# Shaping a nanobody against a Streptomyces DUF2267 protein

The target is a DUF2267 domain-containing protein from Streptomyces, or possibly one domain of it: MTVTTVTTTQDRATATTPGAGVDADGWPALIDAVRDAGQYPTRAEAERITRIVLSALGGHVTGEERVDLARALPAEAARVIASQIPATRPLTAAEFVDSVAARIEGATPATARWDVSSVLSVLPPRVGKDLVNRILAELPPGYALLFGLPELTRAA

The starting binder is a nanobody: EVQLAESGGGLVEPGGSLRLSCAASGRILKILMYGWGRQAPGKQRELVATIDGEDVTDYVDSVKGRFTISRDNAKNTVYLQMNSLKPEDTAVYYCNAIFIDLGGTVKGSWGQGTQVTVSS

Computed backbone of the complex, before any changes:
């Protein structure tokens, strides 16, 4: 006899329509997008990188933007971000990349920068450019490029 | 579809130099980042240099000061100038890119590779 461990999902009172679709296929689709952007050989590697980069991001997003980001992302991504204590001083973009490198065995600045961009650059089309620009407004210069966006300019 | 084509590999003596080129072609809206990776026999592929859309560069320590990554936006081409080459630099060198395609989707691609051999 083969015994398989199965975790059953309990009833979820998920909102059905507007906005609720962002969670429906979200975590697997997010991981697939990261894998494609970063060209990772396995889904497991893409998932590890995604968790590390989102964890680092969670240390830099505060206030209303943090809540809005969590609502726009899959539940697993939101949980990773929400579990972080925001830093008292935002890191520069270079320091942010270095902090990611420190969490990855064998990483270099070059591989860490690639990993950061592979994760962050897939976020704007998923959570909306307006939200990402609000996040960027609270960060030092240089983060916009990590998200695949032009540097933030003041709204006219 | 986007294609990356490397050239410039070859055989060189220790202390010598090579310049690799990689041309990106296809349905590209914007290149977000180029990279050069390498894979030596029996080893994992490693990313050795990156350059982004603002010309911010990063290198692994083993090539810092010897290799220079650069790009030409008009030609969608990235370069790797490799100086003071050592036998341990022997590998297949791969160009890669993170880009936005014409449909607005963020994608990545690797080239087919070019062999660099540094003979002792």
């Amino acid at each position: 006899m083969t015994v398989t461990t199965v975790t059953t999902t309990q009833d979820r009172a998920t909102a059905t329509t507007p906005g609720a679709g962002v969670d429906a296929d979200g975590w697997p689709a997010l991981i697939d997008a990261v894998r494609d952007a970063g060209q990772y050989p396995t889904r497991a590697e893409a998932e590890r990188i995604t968790r590390i980069v989102l964890s680092a991001l969670g240390g830099h997003v505060t206030g209303e933007e943090r809540v809005d980001l969590a609502r726009a992302l899959p539940a697993e991504a939101a949980r990773v971000i929400a579990s972080q204590i925001p830093a008292t001083r935002p890191l520069t973009a270079a320091e942010f990349v270095d902090s990611v490198a420190a969490r990855i065995e064998g990483a270099t600045p070059a591989t860490a920068r690639w990993d950061v961009s592979s994760v962050l650059s897939v976020l704007p089309p998923r959570v909306g450019k307006d939200l990402v620009n609000r996040i960027l407004a609270e960060l030092p210069p240089g983060y916009a490029l990590l998200f695949g966006l032009p540097e933030l300019t003041r709204a006219a | 579809e986007v294609q990356l084509a490397e050239s410039g590999g070859g055989l060189v003596e220790p202390g010598g130099s090579l310049r690799l080129s990689c041309a990106a072609s296809g349905r590209i809206l914007k290149i977000l980042m180029y990279g050069w990776g390498r894979q030596a026999p029996g080893k994992q592929r490693e990313l050795v240099a990156t350059i982004d859309g603002e010309d911010v560069t990063d290198y692994v320590d083993s090539v810092k000061g010897r290799f220079t990554i650069s790009r030409d936006n008009a030609k969608n081409t990235v370069y790797l100038q490799m100086n003071s080459l050592k036998p341990e630099d022997t590998a297949v060198y791969y160009c890669n890119a993170i880009f936005i395609d014409l449909g607005g989707t963020v994608k990545g691609s690797w080239g087919q590779g070019t062999q660099v051999t540094v003979s002792s």

The site takes in the target helix bearing Ala110, Arg113, Trp114, Ser117, Ser118 and Ser121, along with the stretches Asp36 to Gln39 and Leu145 to Pro150. Binder Met33, Leu47, Asn96 and Ile98 gather around target Trp114, while binder Asp52 and Asp58 form salt bridges with target Arg113. Numbering is sequential along each chain, without an antibody scheme.

All structures and outcomes here are computed predictions that have not been checked by measurement. Each variant is compared with its parent, the best design up to that point.

## CDR3 and the central helix

What happens when CDR3 takes I98M and I100T?

Result: Predicted affinity rises sharply, and this variant becomes the parent. Binder Ile98 touches only target Trp114, whereas Met98 also reaches Ser117 and Ser118. Binder Ile100 grazes target Gly148, and Thr100 has no lasting contact. The longer, flexible methionine probably fits the helix better, although the two changes are not tested separately.

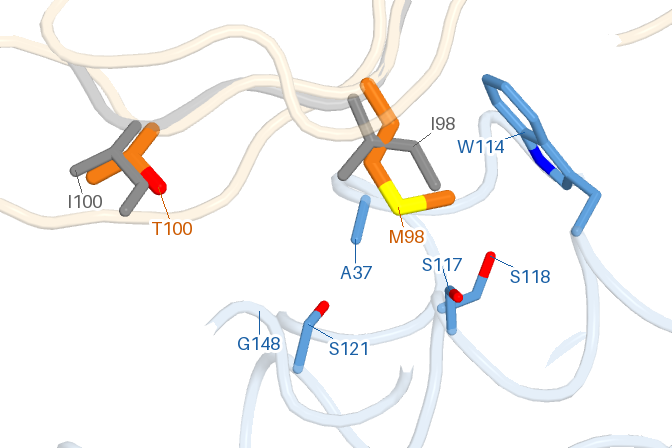
I98M and I100T near target Trp114, Ser117, Ser118 and Gly148, with old side chains gray, new ones orange and target residues blue. Only one of the repeated predictions is pictured each time, with dashes for its possible hydrogen bonds; the description keeps to bonds found in a majority of the models.

How does M98N fare at the same spot?

Result: It is expected to reduce affinity greatly. Binder Met98 rests on target Trp114, Ser117 and Ser118, but with asparagine the nanobody cannot be placed reliably. A short, polar side chain may cover this surface poorly.

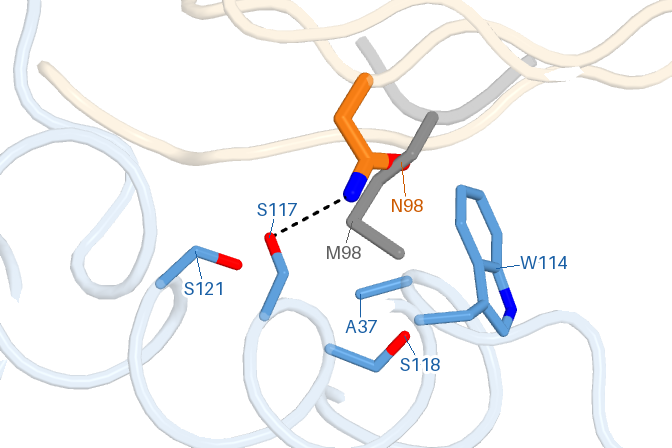
M98N beside target Trp114, Ser117 and Ser118.

What about M98Q with V106I, both in CDR3?

Result: Predicted affinity falls steeply. Binder Gln98 stays against target Trp114 and hydrogen-bonds to Ser117, Ser118 and the Ala37 backbone. Binder Ile106 retains valine's contact with target Ser121 but loses Ala37. The new bonds may not repay the cost of stripping water from an amide, though either change could be responsible.

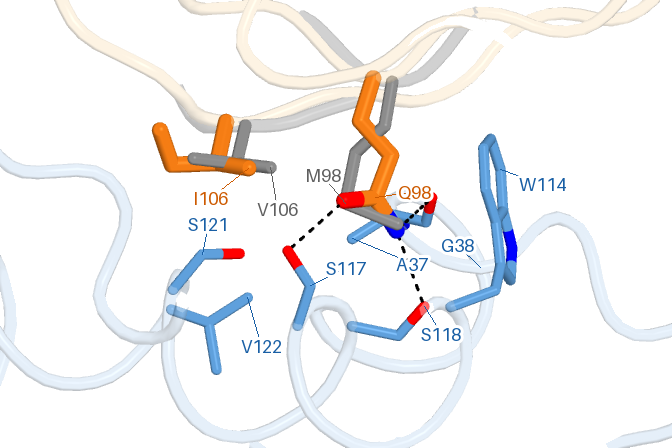
M98Q and V106I with target Ala37, Trp114, Ser117, Ser118 and Ser121.

## The CDR loops around target Arg113 and the flanks of the site

What do K30R in CDR1 and G53L in CDR2 do together?

Result: Predicted affinity is about unchanged, so the parent stays. Binder Lys30 skims target Gly148 to Pro150, and Arg30 settles on that proline. Binder Leu53 turns glycine's faint contact with target Leu145 into packing. These added contacts do not explain the flat outcome.

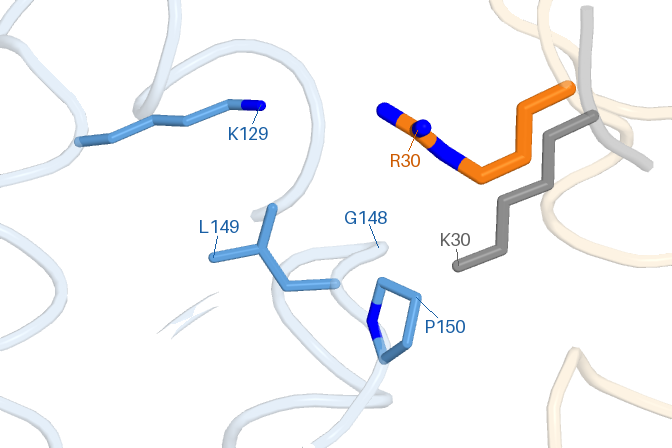
K30R near target Lys129, Gly148, Leu149 and Pro150.

How does the binder respond to D52V in CDR2 with G108N in CDR3?

Result: A large drop in affinity is predicted. In the parent, binder Asp52 pairs with target Arg113 and touches Leu145, while the backbone of binder Gly108 hydrogen-bonds to target Asp36 and Gln39. The variant has no dependable modelled arrangement. Adding a side chain at 108 might disturb those backbone bonds, but the cause is unresolved.

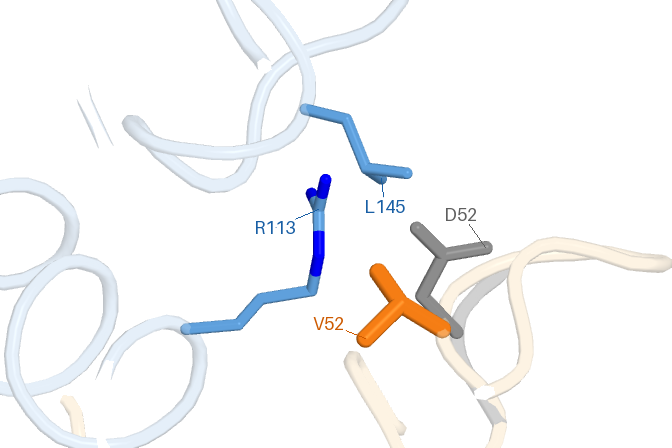
D52V, overlaid on the parent's pose, beside target Arg113 and Leu145.

What follows from G53D in CDR2 and V106A in CDR3?

Result: The pair is expected to reduce affinity substantially. Binder Asp53 meets target Leu145 more fully than glycine does, while binder Ala106 keeps target Ser121 but gives up Ala37. The salt bridge from binder Asp58 to target Arg113 also disappears. Both the lost packing and the extra charge in an already acidic loop could contribute.

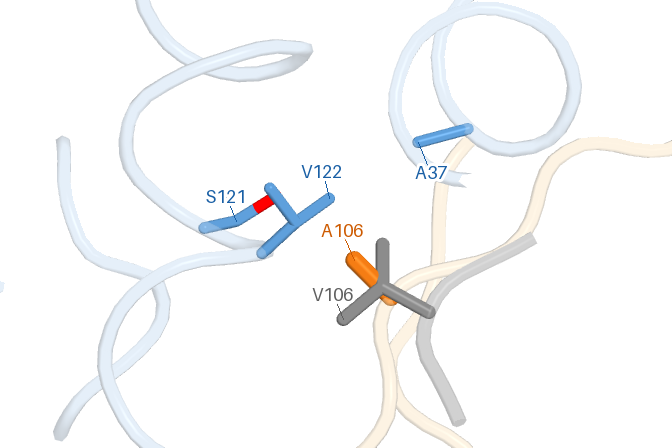
V106A with target Ala37, Ser121 and Val122.

What if K30R is paired with V56I in CDR2?

Result: This combination is expected to enhance affinity, and both changes carry forward. Where lysine only brushes the target, binder Arg30 hydrogen-bonds to the backbone of target Gly148. Binder Ile56, one carbon larger than valine, lies against target Arg113, which valine hardly reaches. Either contact may help, and neither is tested alone.

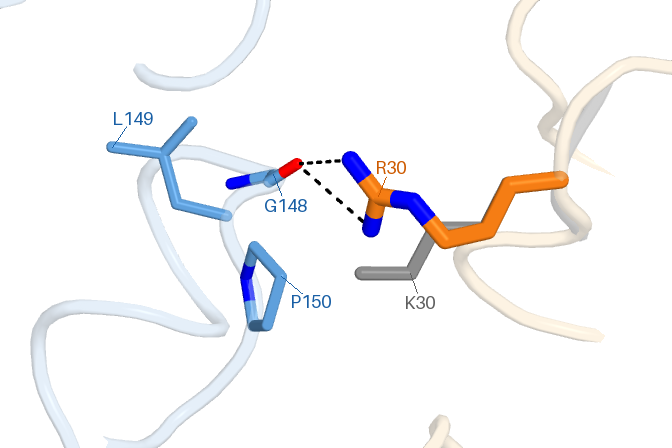
K30R beside target Gly148, Leu149 and Pro150.

Where do I56D in CDR2 and V106N in CDR3 lead?

Result: Predicted affinity falls far below the parent's. Despite its opposite charge, binder Asp56 scarcely meets target Arg113, giving up isoleucine's packing. Binder Asn106 stays on target Ser121 and hydrogen-bonds to its backbone, but loses Ala37. One or both positions seem to prefer nonpolar contact.

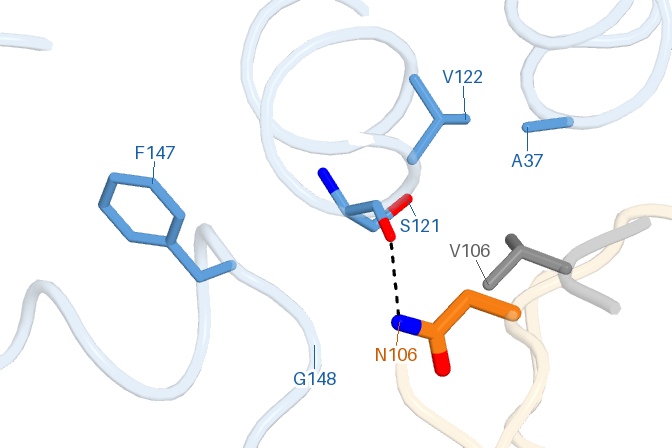
V106N among target Ala37, Ser121, Val122 and Phe147.

## CDR1 and CDR3 around target Trp114

What is the effect of L32S and M33Y in CDR1?

Result: Together they are expected to reduce affinity markedly. Binder Ser32 largely loses leucine's contact with target Gly148. Binder Tyr33 keeps methionine's contacts with target Arg113 and Trp114 and adds a hydrogen bond to Ser117.

Elsewhere, binder Leu47 leaves target Thr111, binder Thr50 leaves target Ala110, and binder Asp52 loses its salt bridge. Binder Arg30 gains target Pro150 but nears the like-charged Lys129. Such scattered effects suggest that the nanobody shifts, perhaps to accommodate the bulky ring.

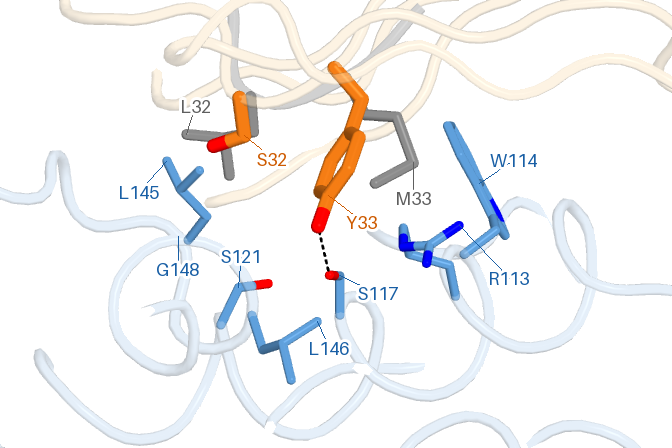
L32S and M33Y near target Arg113, Trp114, Ser117 and Gly148.

How does G35E, at the end of CDR1, compare with the parent?

Result: Predicted affinity falls heavily. Binder Gly35 sits just within reach of target Trp114, and with glutamate the model finds no convincing complex. There may be little room here for a long, charged side chain.

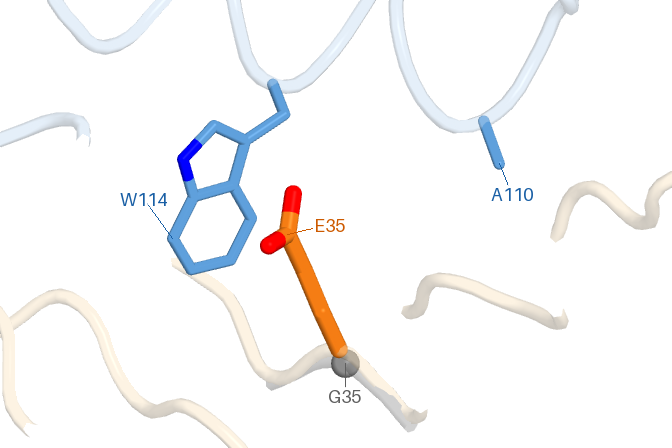
G35E, superimposed on the parent's pose, near target Ala110 and Trp114.

What comes of A97I and M98R in CDR3?

Result: Expected affinity is much lower. Binder residue 97 only grazes target Trp114, before and after. Binder Arg98 preserves methionine's contacts and hydrogen-bonds to target Ser117, Ser118 and the backbones of Ala37 and Trp114. However, binder Thr50 loses target Ala110, and target Arg113 loses both its bridge to binder Asp52 and its packing with binder Ile56. Fitting arginine in may come at CDR2's expense.

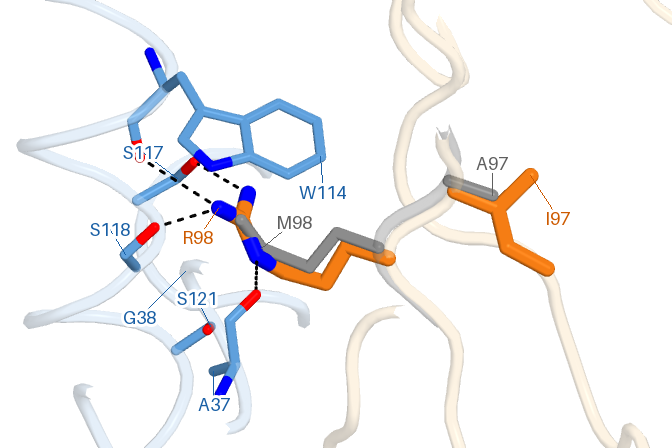
A97I and M98R with target Ala37, Trp114, Ser117 and Ser118.

## The CDR2 patch and the contacts of CDR1 and CDR3

What does D52L do in CDR2?

Result: It is expected to enhance affinity greatly, and the variant becomes the parent. Binder Leu52 replaces the salt bridge to target Arg113 with packing and still touches Leu145. Binder Arg30 gains target Pro150, while binder Glu54 leaves target Leu145. Arginine's hydrocarbon stem and the nearby leucine plausibly form a patch that suits a nonpolar partner better than aspartate.

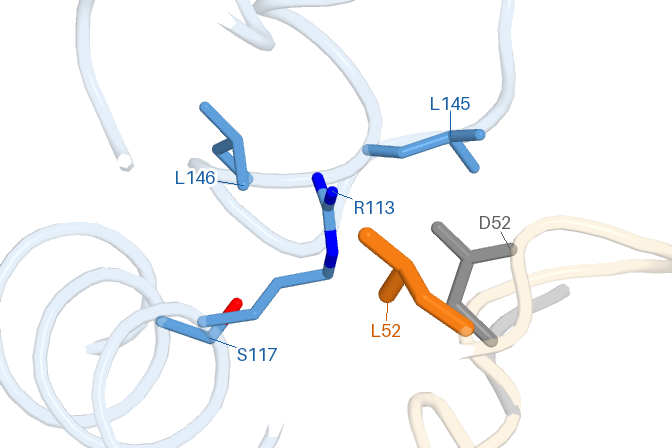
D52L beside target Arg113, Ser117, Leu145 and Leu146.

How do K107Y and G108S in CDR3 fare?

Result: Predicted affinity drops sharply. Binder Lys107 only skims target Asp36 and Ala37, whereas binder Gly108 bonds through its backbone to target Asp36 and Gln39. The variant's placement is too uncertain to give new contacts. As with G108N, losing glycine is a plausible cause, but a second change again clouds the comparison.

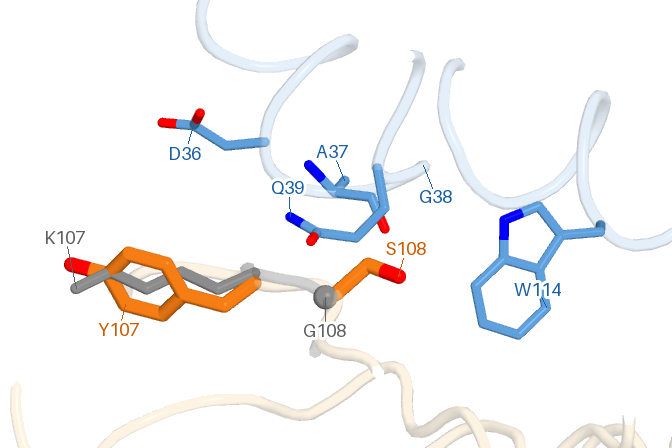
K107Y and G108S, overlaid on the parent's pose, near target Asp36, Ala37 and Gln39.

What happens with T50V in CDR2?

Result: Predicted affinity holds roughly steady, and the parent keeps Thr50. Valine maintains the contact with target Ala110 and adds Arg113, against which binder Asp58 now packs too. Threonine and valine are similar in shape, so the hydroxyl appears to matter little.

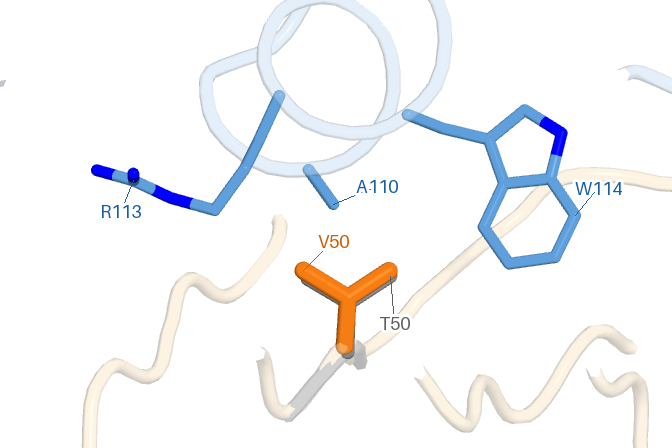
T50V with target Ala110, Arg113 and Trp114.

What about R30A in CDR1 with D58N in CDR2?

Result: These changes are expected to reduce affinity by a wide margin. Binder Ala30 loses arginine's contacts with target Gly148 and Pro150. Binder Asn58 keeps target Pro109 but loses Ala110 and the salt bridge to Arg113. Either set of losses could account for the fall.

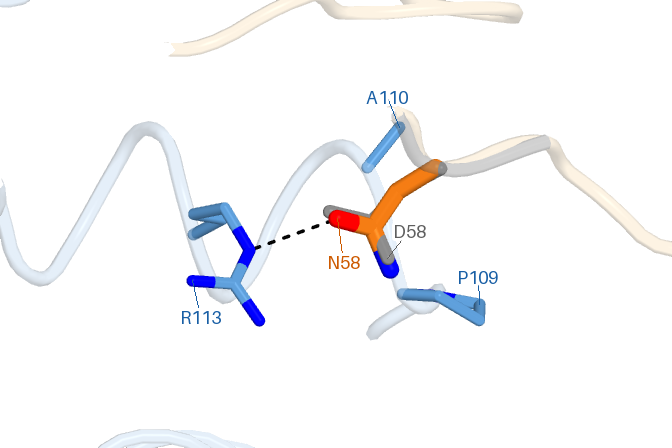
D58N beside target Pro109, Ala110 and Arg113.

How does G35R in CDR1 affect the design?

Result: Predicted affinity falls steeply. Binder Gly35 has no persistent target contact in this parent, yet arginine leaves the complex without a reliable arrangement. Since both charges fare badly here, size or the burial of any charge is the likely problem.

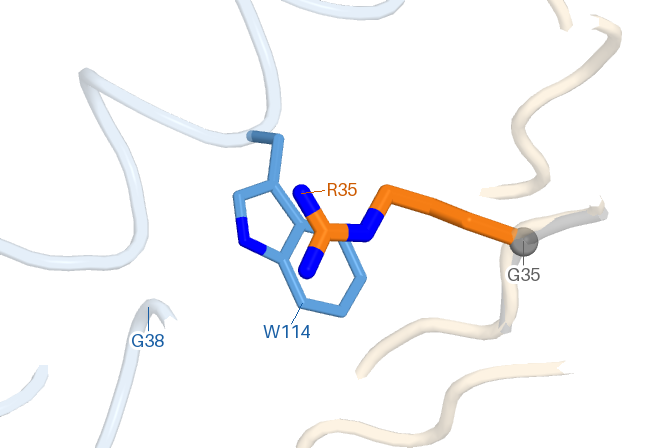
G35R, superimposed on the parent's pose, near target Gly38 and Trp114.

## The whole interface

The best design carries K30R, D52L, V56I, I98M and I100T. Its interface is confidently modelled, and its predicted affinity is far above that of the starting nanobody.

Its sequence is: EVQLAESGGGLVEPGGSLRLSCAASGRILRILMYGWGRQAPGKQRELVATILGEDITDYVDSVKGRFTISRDNAKNTVYLQMNSLKPEDTAVYYCNAMFTDLGGTVKGSWGQGTQVTVSS

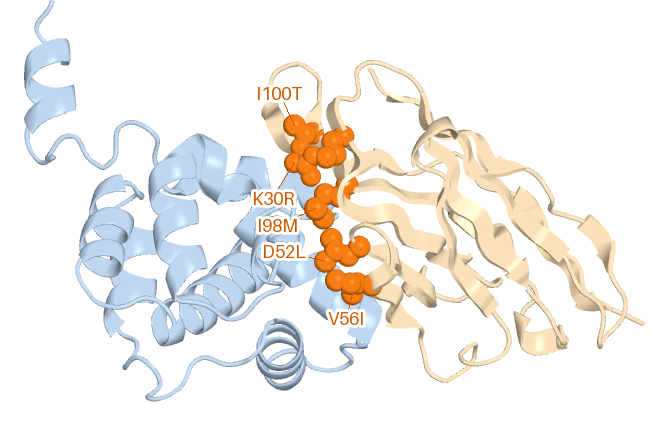
The final complex, with the target pale blue, the binder pale orange and side chains that differ from the start as orange spheres.

The predictions favor nonpolar cover for the target's central helix. Binder Met98 spans target Trp114, Ser117 and Ser118, supported at the tryptophan by binder Met33, Leu47 and Asn96. Around target Arg113, they favor aliphatic side chains at binder positions 52 and 56, with a salt bridge from Asp58. Binder position 50 accepts threonine or valine.

On the flanks, the favored binder keeps Arg30 and Leu32 against target Gly148, binder Val106 against target Ser121, and the backbone of binder Gly108 bonded to target Asp36 and Gln39. The evidence for these positions comes only from paired changes.

In the binder, the predictions argue against polar or charged residues at 98 and long, charged ones at 35. More tentatively, they disfavor a bulky ring at 33 and replacing Val106 or Gly108. Extra hydrogen bonds alone are a poor guide here, since several variants gain them while predicted affinity falls.